# A nanobody against a beta/gamma crystallin from Shimia gijangensis

The surface this nanobody covered on the Shimia gijangensis beta/gamma crystallin combined a helical face, rich in aromatic side chains, with a neighbouring stretch of strand and loop. All structures and binding effects described here were computed, not measured.

Target: MDILPIVLDPPRSCQNGVFLCCKRQIRQKAETMKKLILLAGVLTVAGCSNPNTLQVTTAPATPEPREVFYAKNIVAAETANPNGAKFDDFKAYQLSNGDRVYCGQMNAMDEVGGYLGYQPFYIRRSGSTIKSVHYTEKSADFADKKCTEARNGGLMISPD

Starting nanobody: QVQLVESGGGLVQAGGSLRLSCAASGRSISGAYLAWFRQAPGKEREFVAAVKPDGGTDYADSVKGRFTISRDNAKNTVFLQMNSLKPEDTAVYYCAAFFIPPLPNVIEINEYWGQGTQVTVSS

A model of the two together, with the target as the first chain:
């Protein structure tokens, strides 16, 4: 009996190393895209690409303590000194497609104990899977933009 | 199949001490983020303490200086030493383990929870 994985949302057998299951899902998506292209044939030869973005609505959500815990540790683990990271302004949003978004500020500690300055982070979670994560200075503009969109009630996402 | 089993809860007078234990089976905890959460009647579950794989610790402000989290990877067990207990510490205490792999573009989070153990602090 596996009480905790019932709360976590990974598909049971497919993600437990059934490589054929994951390959089948990938092949089925490709076949579906081909059928969609054929159905839209003459009008949408340019539609060979799937829509890569989806507009969703957002609502502020009270972050669950477990969400705060793992969101902070996900982004801190990638820094030079995870134990020294500081956090501010943590917010959660519920998306209309069922996803969750986490926003906030992280001040990472470098190898010698110096603080690099607060940078925005943005995390989008679909079930048990992280779909987007941005926490560095290089992606700070993206994280700021996405978190501002989420705060304002709407967000453009890639569903994959 | 990972299981977490808490023990060591009970009734204690204010000012007393308890030591909670959480035994893990089915997977080594040495790479896990281990934590204690608690939930008082009618309240949301709240964070209490955590110990990271590298040994770093974090505590809720309400328990700093009174509670100590520790891990024994050889025994696959996490502990919560609770000193100077107050009636406000009365809650069901839950052990949790989070396996957070390094970030690729997409990661899965594995989290596991115990069934909880009651701690009651009388005035």
């Amino acid at each position: 009996m596996d009480i905790l994985p019932i709360v976590l949302d990974p598909p049971r057998s497919c993600q437990n190393g059934v490589f054929l299951c994951c390959k089948r899902q990938i092949r089925q998506k490709a076949e579906t895209m081909k059928k969609l292209i054929l159905l839209a044939g003459v009008l949408t030869v340019a539609g060979c690409s799937n829509p890569n973005t989806l507009q969703v609505t957002t609502a502020p959500a009270t972050p669950e303590p477990r969400e705060v815990f793992y969101a902070k540790n996900i982004v801190a683990a990638e820094t030079a000194n995870p134990n020294g990271a500081k956090f501010d302004d943590f917010k959660a949003y519920q998306l209309s497609n069922g996803d969750r978004v986490y926003c906030g500020q992280m001040n990472a500690m470098d190898e010698v104990g110096g603080y690099l300055g607060y940078q925005p982070f943005y995390i989008r979670r679909s079930g048990s899977t992280i779909k987007s994560v941005h926490y560095t200075e290089k992606s700070a503009d993206f994280a700021d933009k996405k978190c501002t969109e989420a705060r304002n009630g709407g967000l453009m996402i890639s569903p994959d | 199949q990972v299981q977490l089993v808490e023990s060591g809860g009970g009734l204690v007078q204010a000012g007393g001490s308890l030591r909670l234990s959480c035994a893990a089976s089915g997977r080594s905890i040495s790479g896990a983020y281990l934590a204690w959460f608690r939930q008082a009647p009618g309240k949301e579950r709240e964070f209490v303490a955590a110990v990271k794989p590298d040994g770093g610790t974090d505590y809720a402000d309400s328990v700093k200086g009174r509670f100590t989290i520790s891990r024994d990877n050889a025994k696959n067990t996490v502990f919560l030493q609770m000193n100077s207990l107050k009636p406000e510490d009365t809650a069901v205490y839950y052990c949790a383990a989070f396996f957070i792999p390094p970030l690729p573009n997409v990661i899965e989070i594995n989290e596991y929870w115990g069934q909880g153990t009651q701690v009651t602090v009388s005035s």

Numbering is sequential along each chain, not by an antibody scheme. Each design made swaps in the current lead, initially the starting nanobody.

## 1. Asp58 to Asn

Carrying Asp58 to Asn, the binder was predicted to attach far less firmly. This CDR2 aspartate had no steady target contact, yet without its charge no reliable pose emerged. The contacts did not explain why.

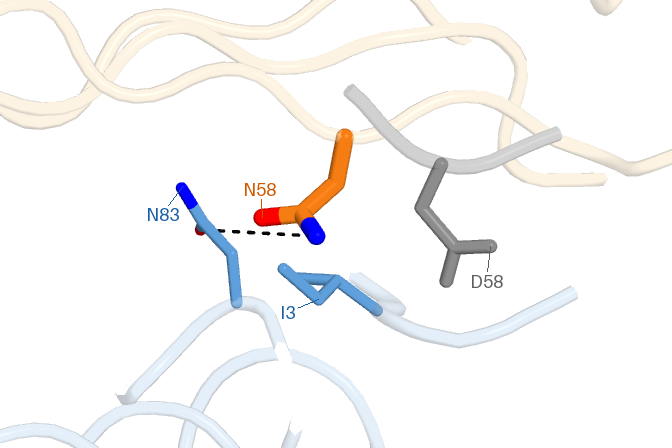
Asp58 to Asn near target Ile3 and Asn83, with the old side chain gray, the new one orange and target residues blue. Only one of the repeated predictions is pictured each time, with dashes for its possible hydrogen bonds; only those that persist from model to model count as bonds in the text.

## 2. Ile100 to Gln and Asn110 to Ser

For predicted binding, Ile100 to Gln with Asn110 to Ser was very harmful. In CDR3, Ile100 had rested against target Tyr70 and Ile74, while Asn110 had no lasting partner. The variant could not be placed confidently. A polar amide may suit that greasy patch poorly, but neither swap was tested alone.

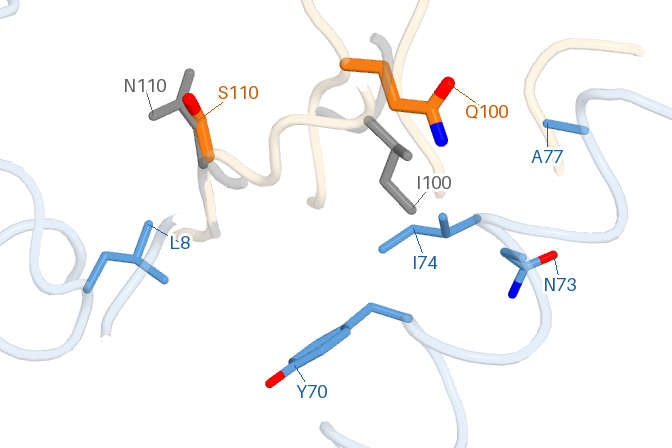
Ile100 to Gln and Asn110 to Ser, laid onto the earlier pose, near target Tyr70, Asn73 and Ile74.

## 3. Ile100 to Phe and Asn110 to Lys

Against the current lead, Ile100 to Phe with Asn110 to Lys ranked higher for predicted binding, and both were carried forward. Phe100 still met target Tyr70 and Ile74, plausibly with a broader hydrophobic face, while Lys110 found no steady partner. Binder Glu108 gained a hydrogen bond to target Thr129 and binder Ile109 reached target Ser128, though binder Leu103 left target Glu78. Neither swap could be credited alone.

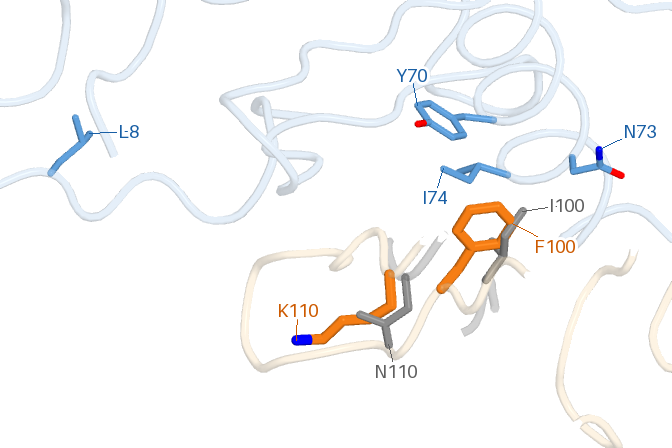
Ile100 to Phe and Asn110 to Lys near target Tyr70, Asn73 and Ile74.

## 4. Ile107 to Leu

With Ile107 to Leu in CDR3, the binder was expected to hold much more weakly. Leucine kept both the packing and the backbone hydrogen bond with target Ile130, but the new contacts at target Thr129 and Ser128 vanished. Isoleucine's beta-branching may help keep this segment extended.

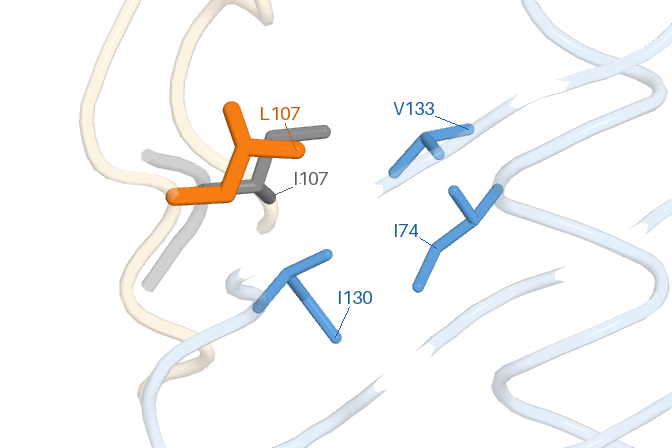
Ile107 to Leu beside target Ile74, Ile130 and Val133.

## 5. Lys52 to Leu and Asn105 to Val

Lys52 to Leu with Asn105 to Val did major harm to modelled binding. In CDR2, Lys52 had hydrogen-bonded to target Asn83, which leucine could only brush. In CDR3, Val105 lost asparagine's faint touch on target Lys131. Binder Leu103 gained target Glu78 and Tyr135, while contacts with target Ser128 and Thr129 dropped away, suggesting a shifted loop.

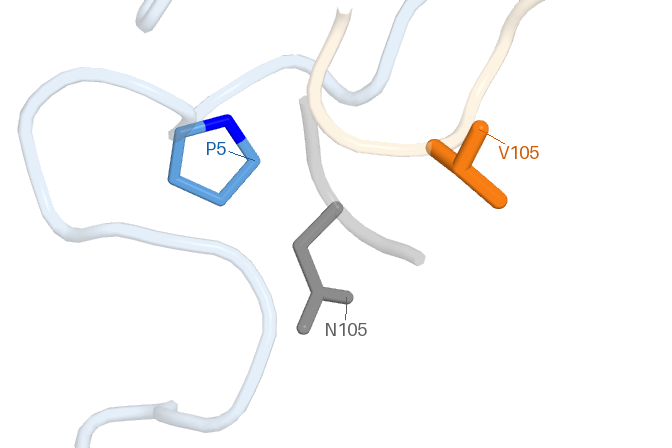
Asn105 to Val near target Pro5.

## 6. Phe98 to Tyr

The Phe98 to Tyr variant ranked far below the current lead for computed binding. This CDR3 ring stayed on target Phe69 and added Tyr70, but binder Tyr33 lost its contact with target Phe69, and contacts with target Thr129 also went. The hydroxyl may have crowded a snug aromatic cluster.

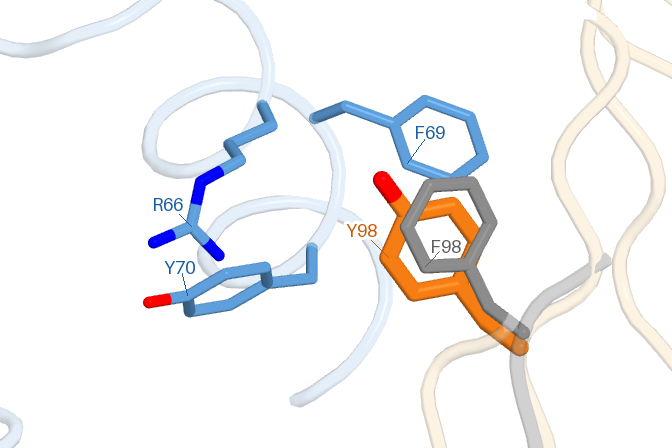
Phe98 to Tyr beside target Arg66, Phe69 and Tyr70.

## 7. Ile109 to Val

Carrying Ile109 to Val, the binder was predicted to grip far less firmly. This CDR3 isoleucine had bridged helix and strand, touching target Tyr70, Ser128 and Ile130 and pairing backbones with Ser128. Valine gave no trustworthy pose; one carbon shorter, it perhaps could not span the gap.

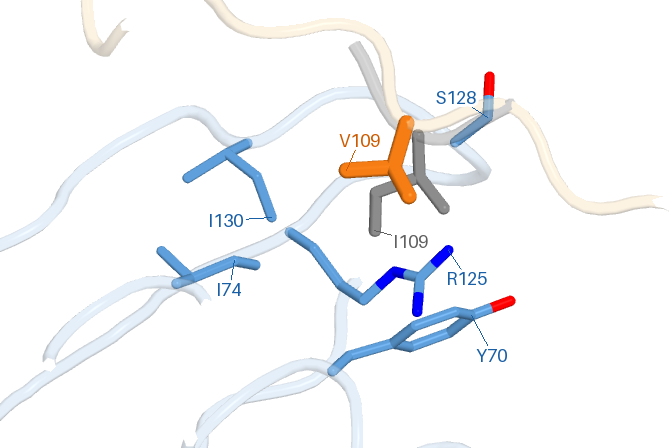
Ile109 to Val among target Tyr70, Ser128 and Ile130.

## 8. Phe98 to Leu

For expected binding, Phe98 to Leu was severely harmful. The ring that had lain against target Phe69 was gone, and the model found no convincing pose. Together with the tyrosine result, this suggested a need for a flat, wholly nonpolar ring.

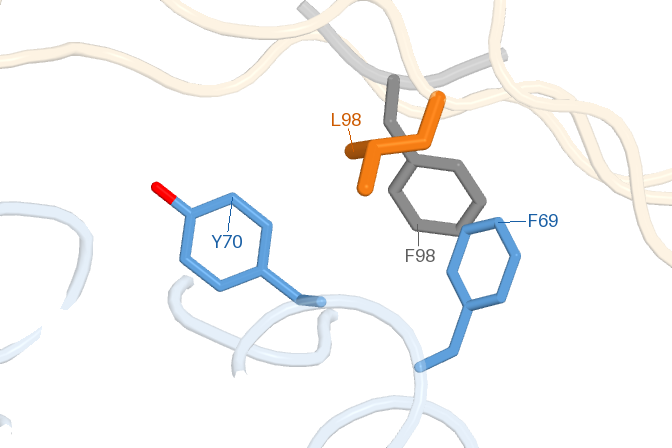
Phe98 to Leu beside target Phe69 and Tyr70.

## 9. Tyr33 to Leu and Phe100 to Leu

Tyr33 to Leu with Phe100 to Leu placed far behind the current lead for predicted binding. In CDR1, Leu33 kept tyrosine's partners, target Phe69 and Asn73. Leu100, however, lost target Tyr70 and only grazed Ile74, and binder Val106 left target Thr129. Thinner coverage of the helix was a plausible cause, though either swap could have contributed.

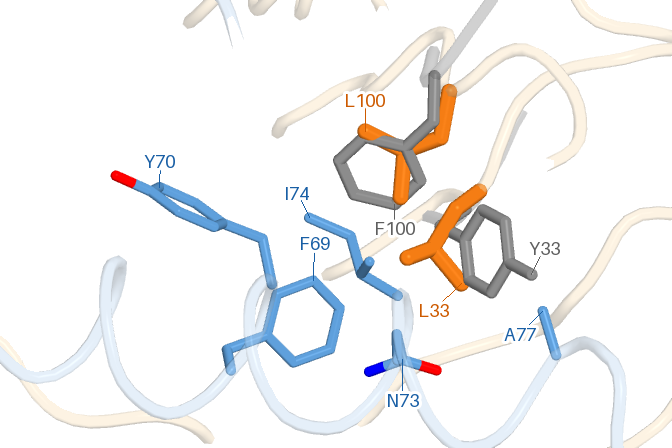
Tyr33 to Leu and Phe100 to Leu along target Phe69, Tyr70, Asn73 and Ile74.

## 10. Asn105 to Ala

With Asn105 to Ala, the modelled attachment was much weaker. Only a glancing contact with target Lys131 disappeared directly, but CDR3 showed the same wider gains and losses as in design 5. Asparagine may therefore support the loop's shape in a way neither alanine nor valine can.

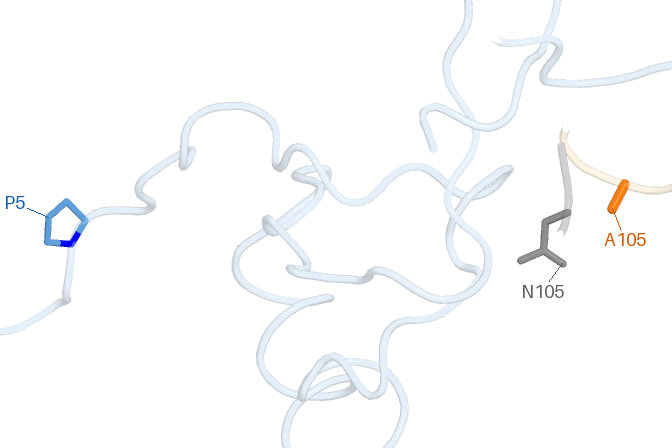
Asn105 to Ala near target Pro5.

## 11. Thr57 to Leu

Thr57 to Leu was beneficial for predicted binding and joined the current lead. Neither side chain at this CDR2 position touched the target steadily, so the contacts left the gain unexplained.

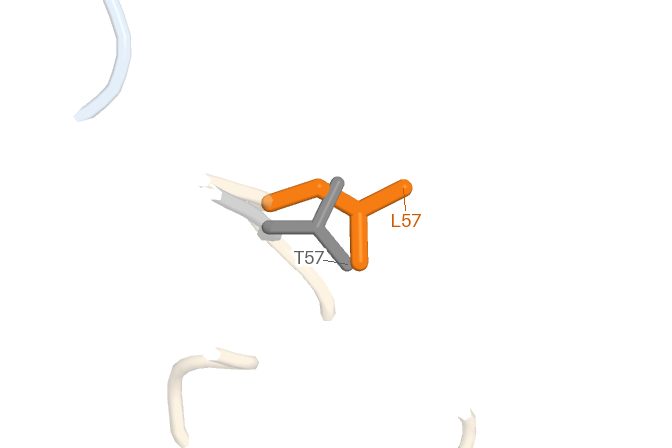
Thr57 to Leu, with no target residue close enough to draw.

## 12. Ser28 to Asp

The Ser28 to Asp variant ranked about level with the current lead for computed binding and was not kept. This CDR1 position had no stable target contact before or after, consistent with the added charge mattering little.

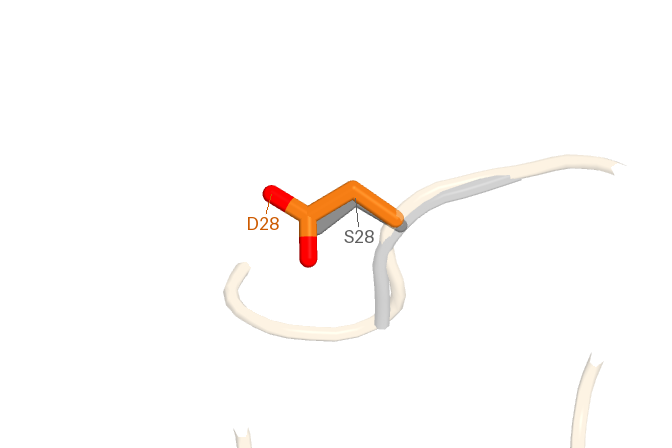
Ser28 to Asp, with the old binder laid onto the new pose and no target residue close enough to draw.

## 13. Tyr33 to Leu and Gly56 to Arg

Carrying Tyr33 to Leu and Gly56 to Arg, the binder was expected to attach far more loosely. Tyr33 had covered target Phe69 and Asn73, while Gly56 in CDR2 had skimmed target Asn83. No dependable pose remained. The lost ring, arginine's bulk or both could have been responsible.

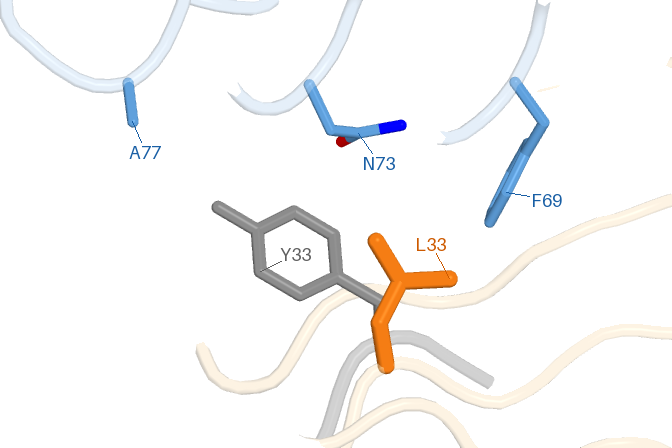
Tyr33 to Leu beside target Phe69, Asn73 and Ala77.

## 14. Val106 to Gly

For modelled binding, Val106 to Gly was a gain, and it entered the current lead. This CDR3 valine had leaned on target Thr129 and Lys131. Glycine merely brushed target Ile130, and binder Ile107 stopped packing against that residue. Lost contacts hardly explained an improvement; glycine's flexibility may have eased the backbone's fit against the strand.

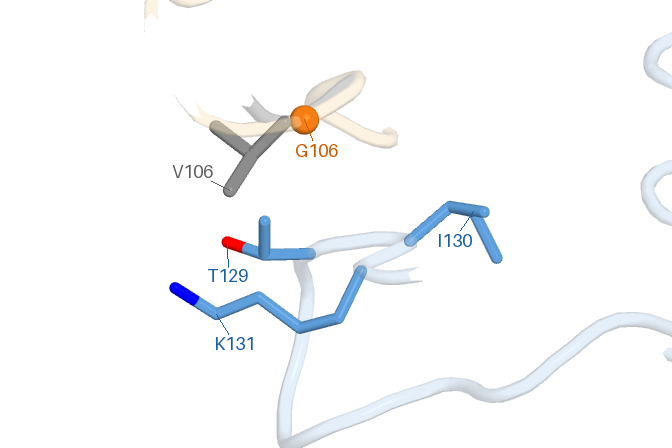
Val106 to Gly beside target Thr129, Ile130 and Lys131.

## 15. Lys52 to Leu

Lys52 to Leu alone ranked far beneath the current lead for predicted binding. Lysine by now only grazed target Asn73, Pro82 and Asn83, and leucine just the two asparagines. Binder Leu57 gained a backbone hydrogen bond to target Asn83, while binder Ile107 lost target Ile74. This polar rim may disfavor a hydrophobic side chain.

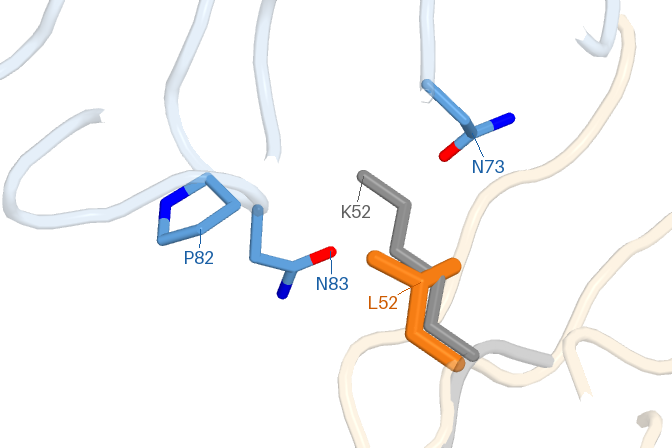
Lys52 to Leu near target Asn73, Pro82 and Asn83.

## 16. Glu111 to Ile

With Glu111 to Ile, the binder was predicted to hold far less firmly. This CDR3 glutamate had formed a salt bridge with target Arg66, and the variant yielded no credible pose. Isoleucine presumably left the arginine's charge unanswered.

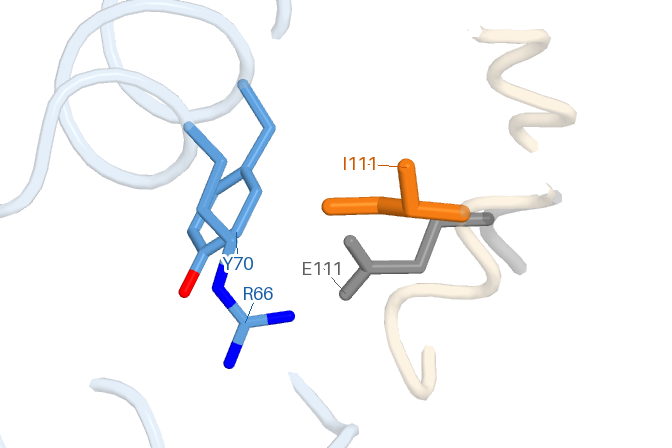
Ile111, replacing Glu111 and laid onto the earlier pose, beside target Arg66 and Tyr70.

## 17. Ile107 to Pro

Ile107 to Pro was highly damaging to computed binding. Proline kept a backbone hydrogen bond with target Ile130 but traded target Ile74 for Thr129. New contacts elsewhere, with target Asn73, Ser128 and Val133, did not compensate. As with leucine, isoleucine's particular shape seemed hard to replace.

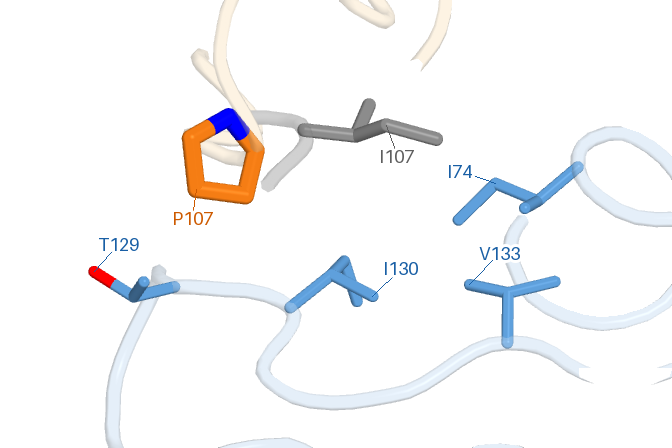
Ile107 to Pro among target Ile74, Thr129, Ile130 and Val133.

## 18. Lys52 to Phe

Against the current lead, the Lys52 to Phe variant ranked lower for predicted binding. The ring packed against target Asn73 and Asn83, which lysine had only skimmed, and binder Ile107 switched from target Ile74 to Ile130. Fuller packing may explain a milder loss than with leucine, but the rim still seemed to prefer lysine.

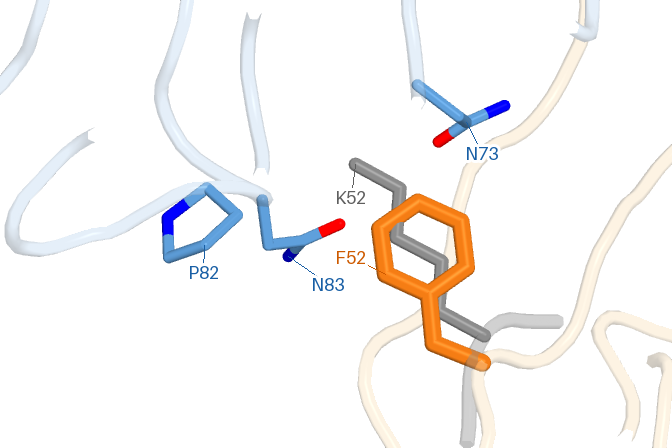
Lys52 to Phe near target Asn73, Pro82 and Asn83.

## What the target wants

The best was design 14, carrying Thr57 to Leu, Ile100 to Phe, Val106 to Gly and Asn110 to Lys. Its interface was modelled confidently, and its predicted binding was far better than the start's.

Best design: QVQLVESGGGLVQAGGSLRLSCAASGRSISGAYLAWFRQAPGKEREFVAAVKPDGGLDYADSVKGRFTISRDNAKNTVFLQMNSLKPEDTAVYYCAAFFFPPLPNGIEIKEYWGQGTQVTVSS

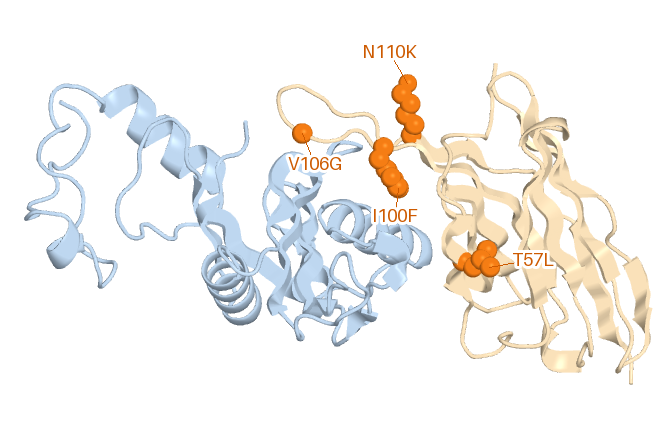
The whole complex, with the target pale blue, the binder pale orange and side chains that differ from the start as orange spheres.

The predictions favored an aromatic cradle for target Phe69, built from binder Tyr33, Phe37, Phe47 and Phe98 with small Ala35 and Ala50. They favored hydrophobic cover for target Tyr70 and Ile74, here from binder Phe100, Ile107 and Ile109, with both isoleucines also pairing backbones with target Ile130 and Ser128. Target Arg66 was best met by an acid, binder Glu111, with Trp113 packed alongside, while binder Asp54 hydrogen-bonded to target Asn83.

They disfavored even conservative swaps at binder positions 98, 107 and 109, hydrophobic replacements for Lys52 or Glu111, and loss of Asp58 or Asn105, despite those two making little direct contact. Added contacts alone did not signal a gain: the predictions preferred glycine at binder position 106, although it touched the target less.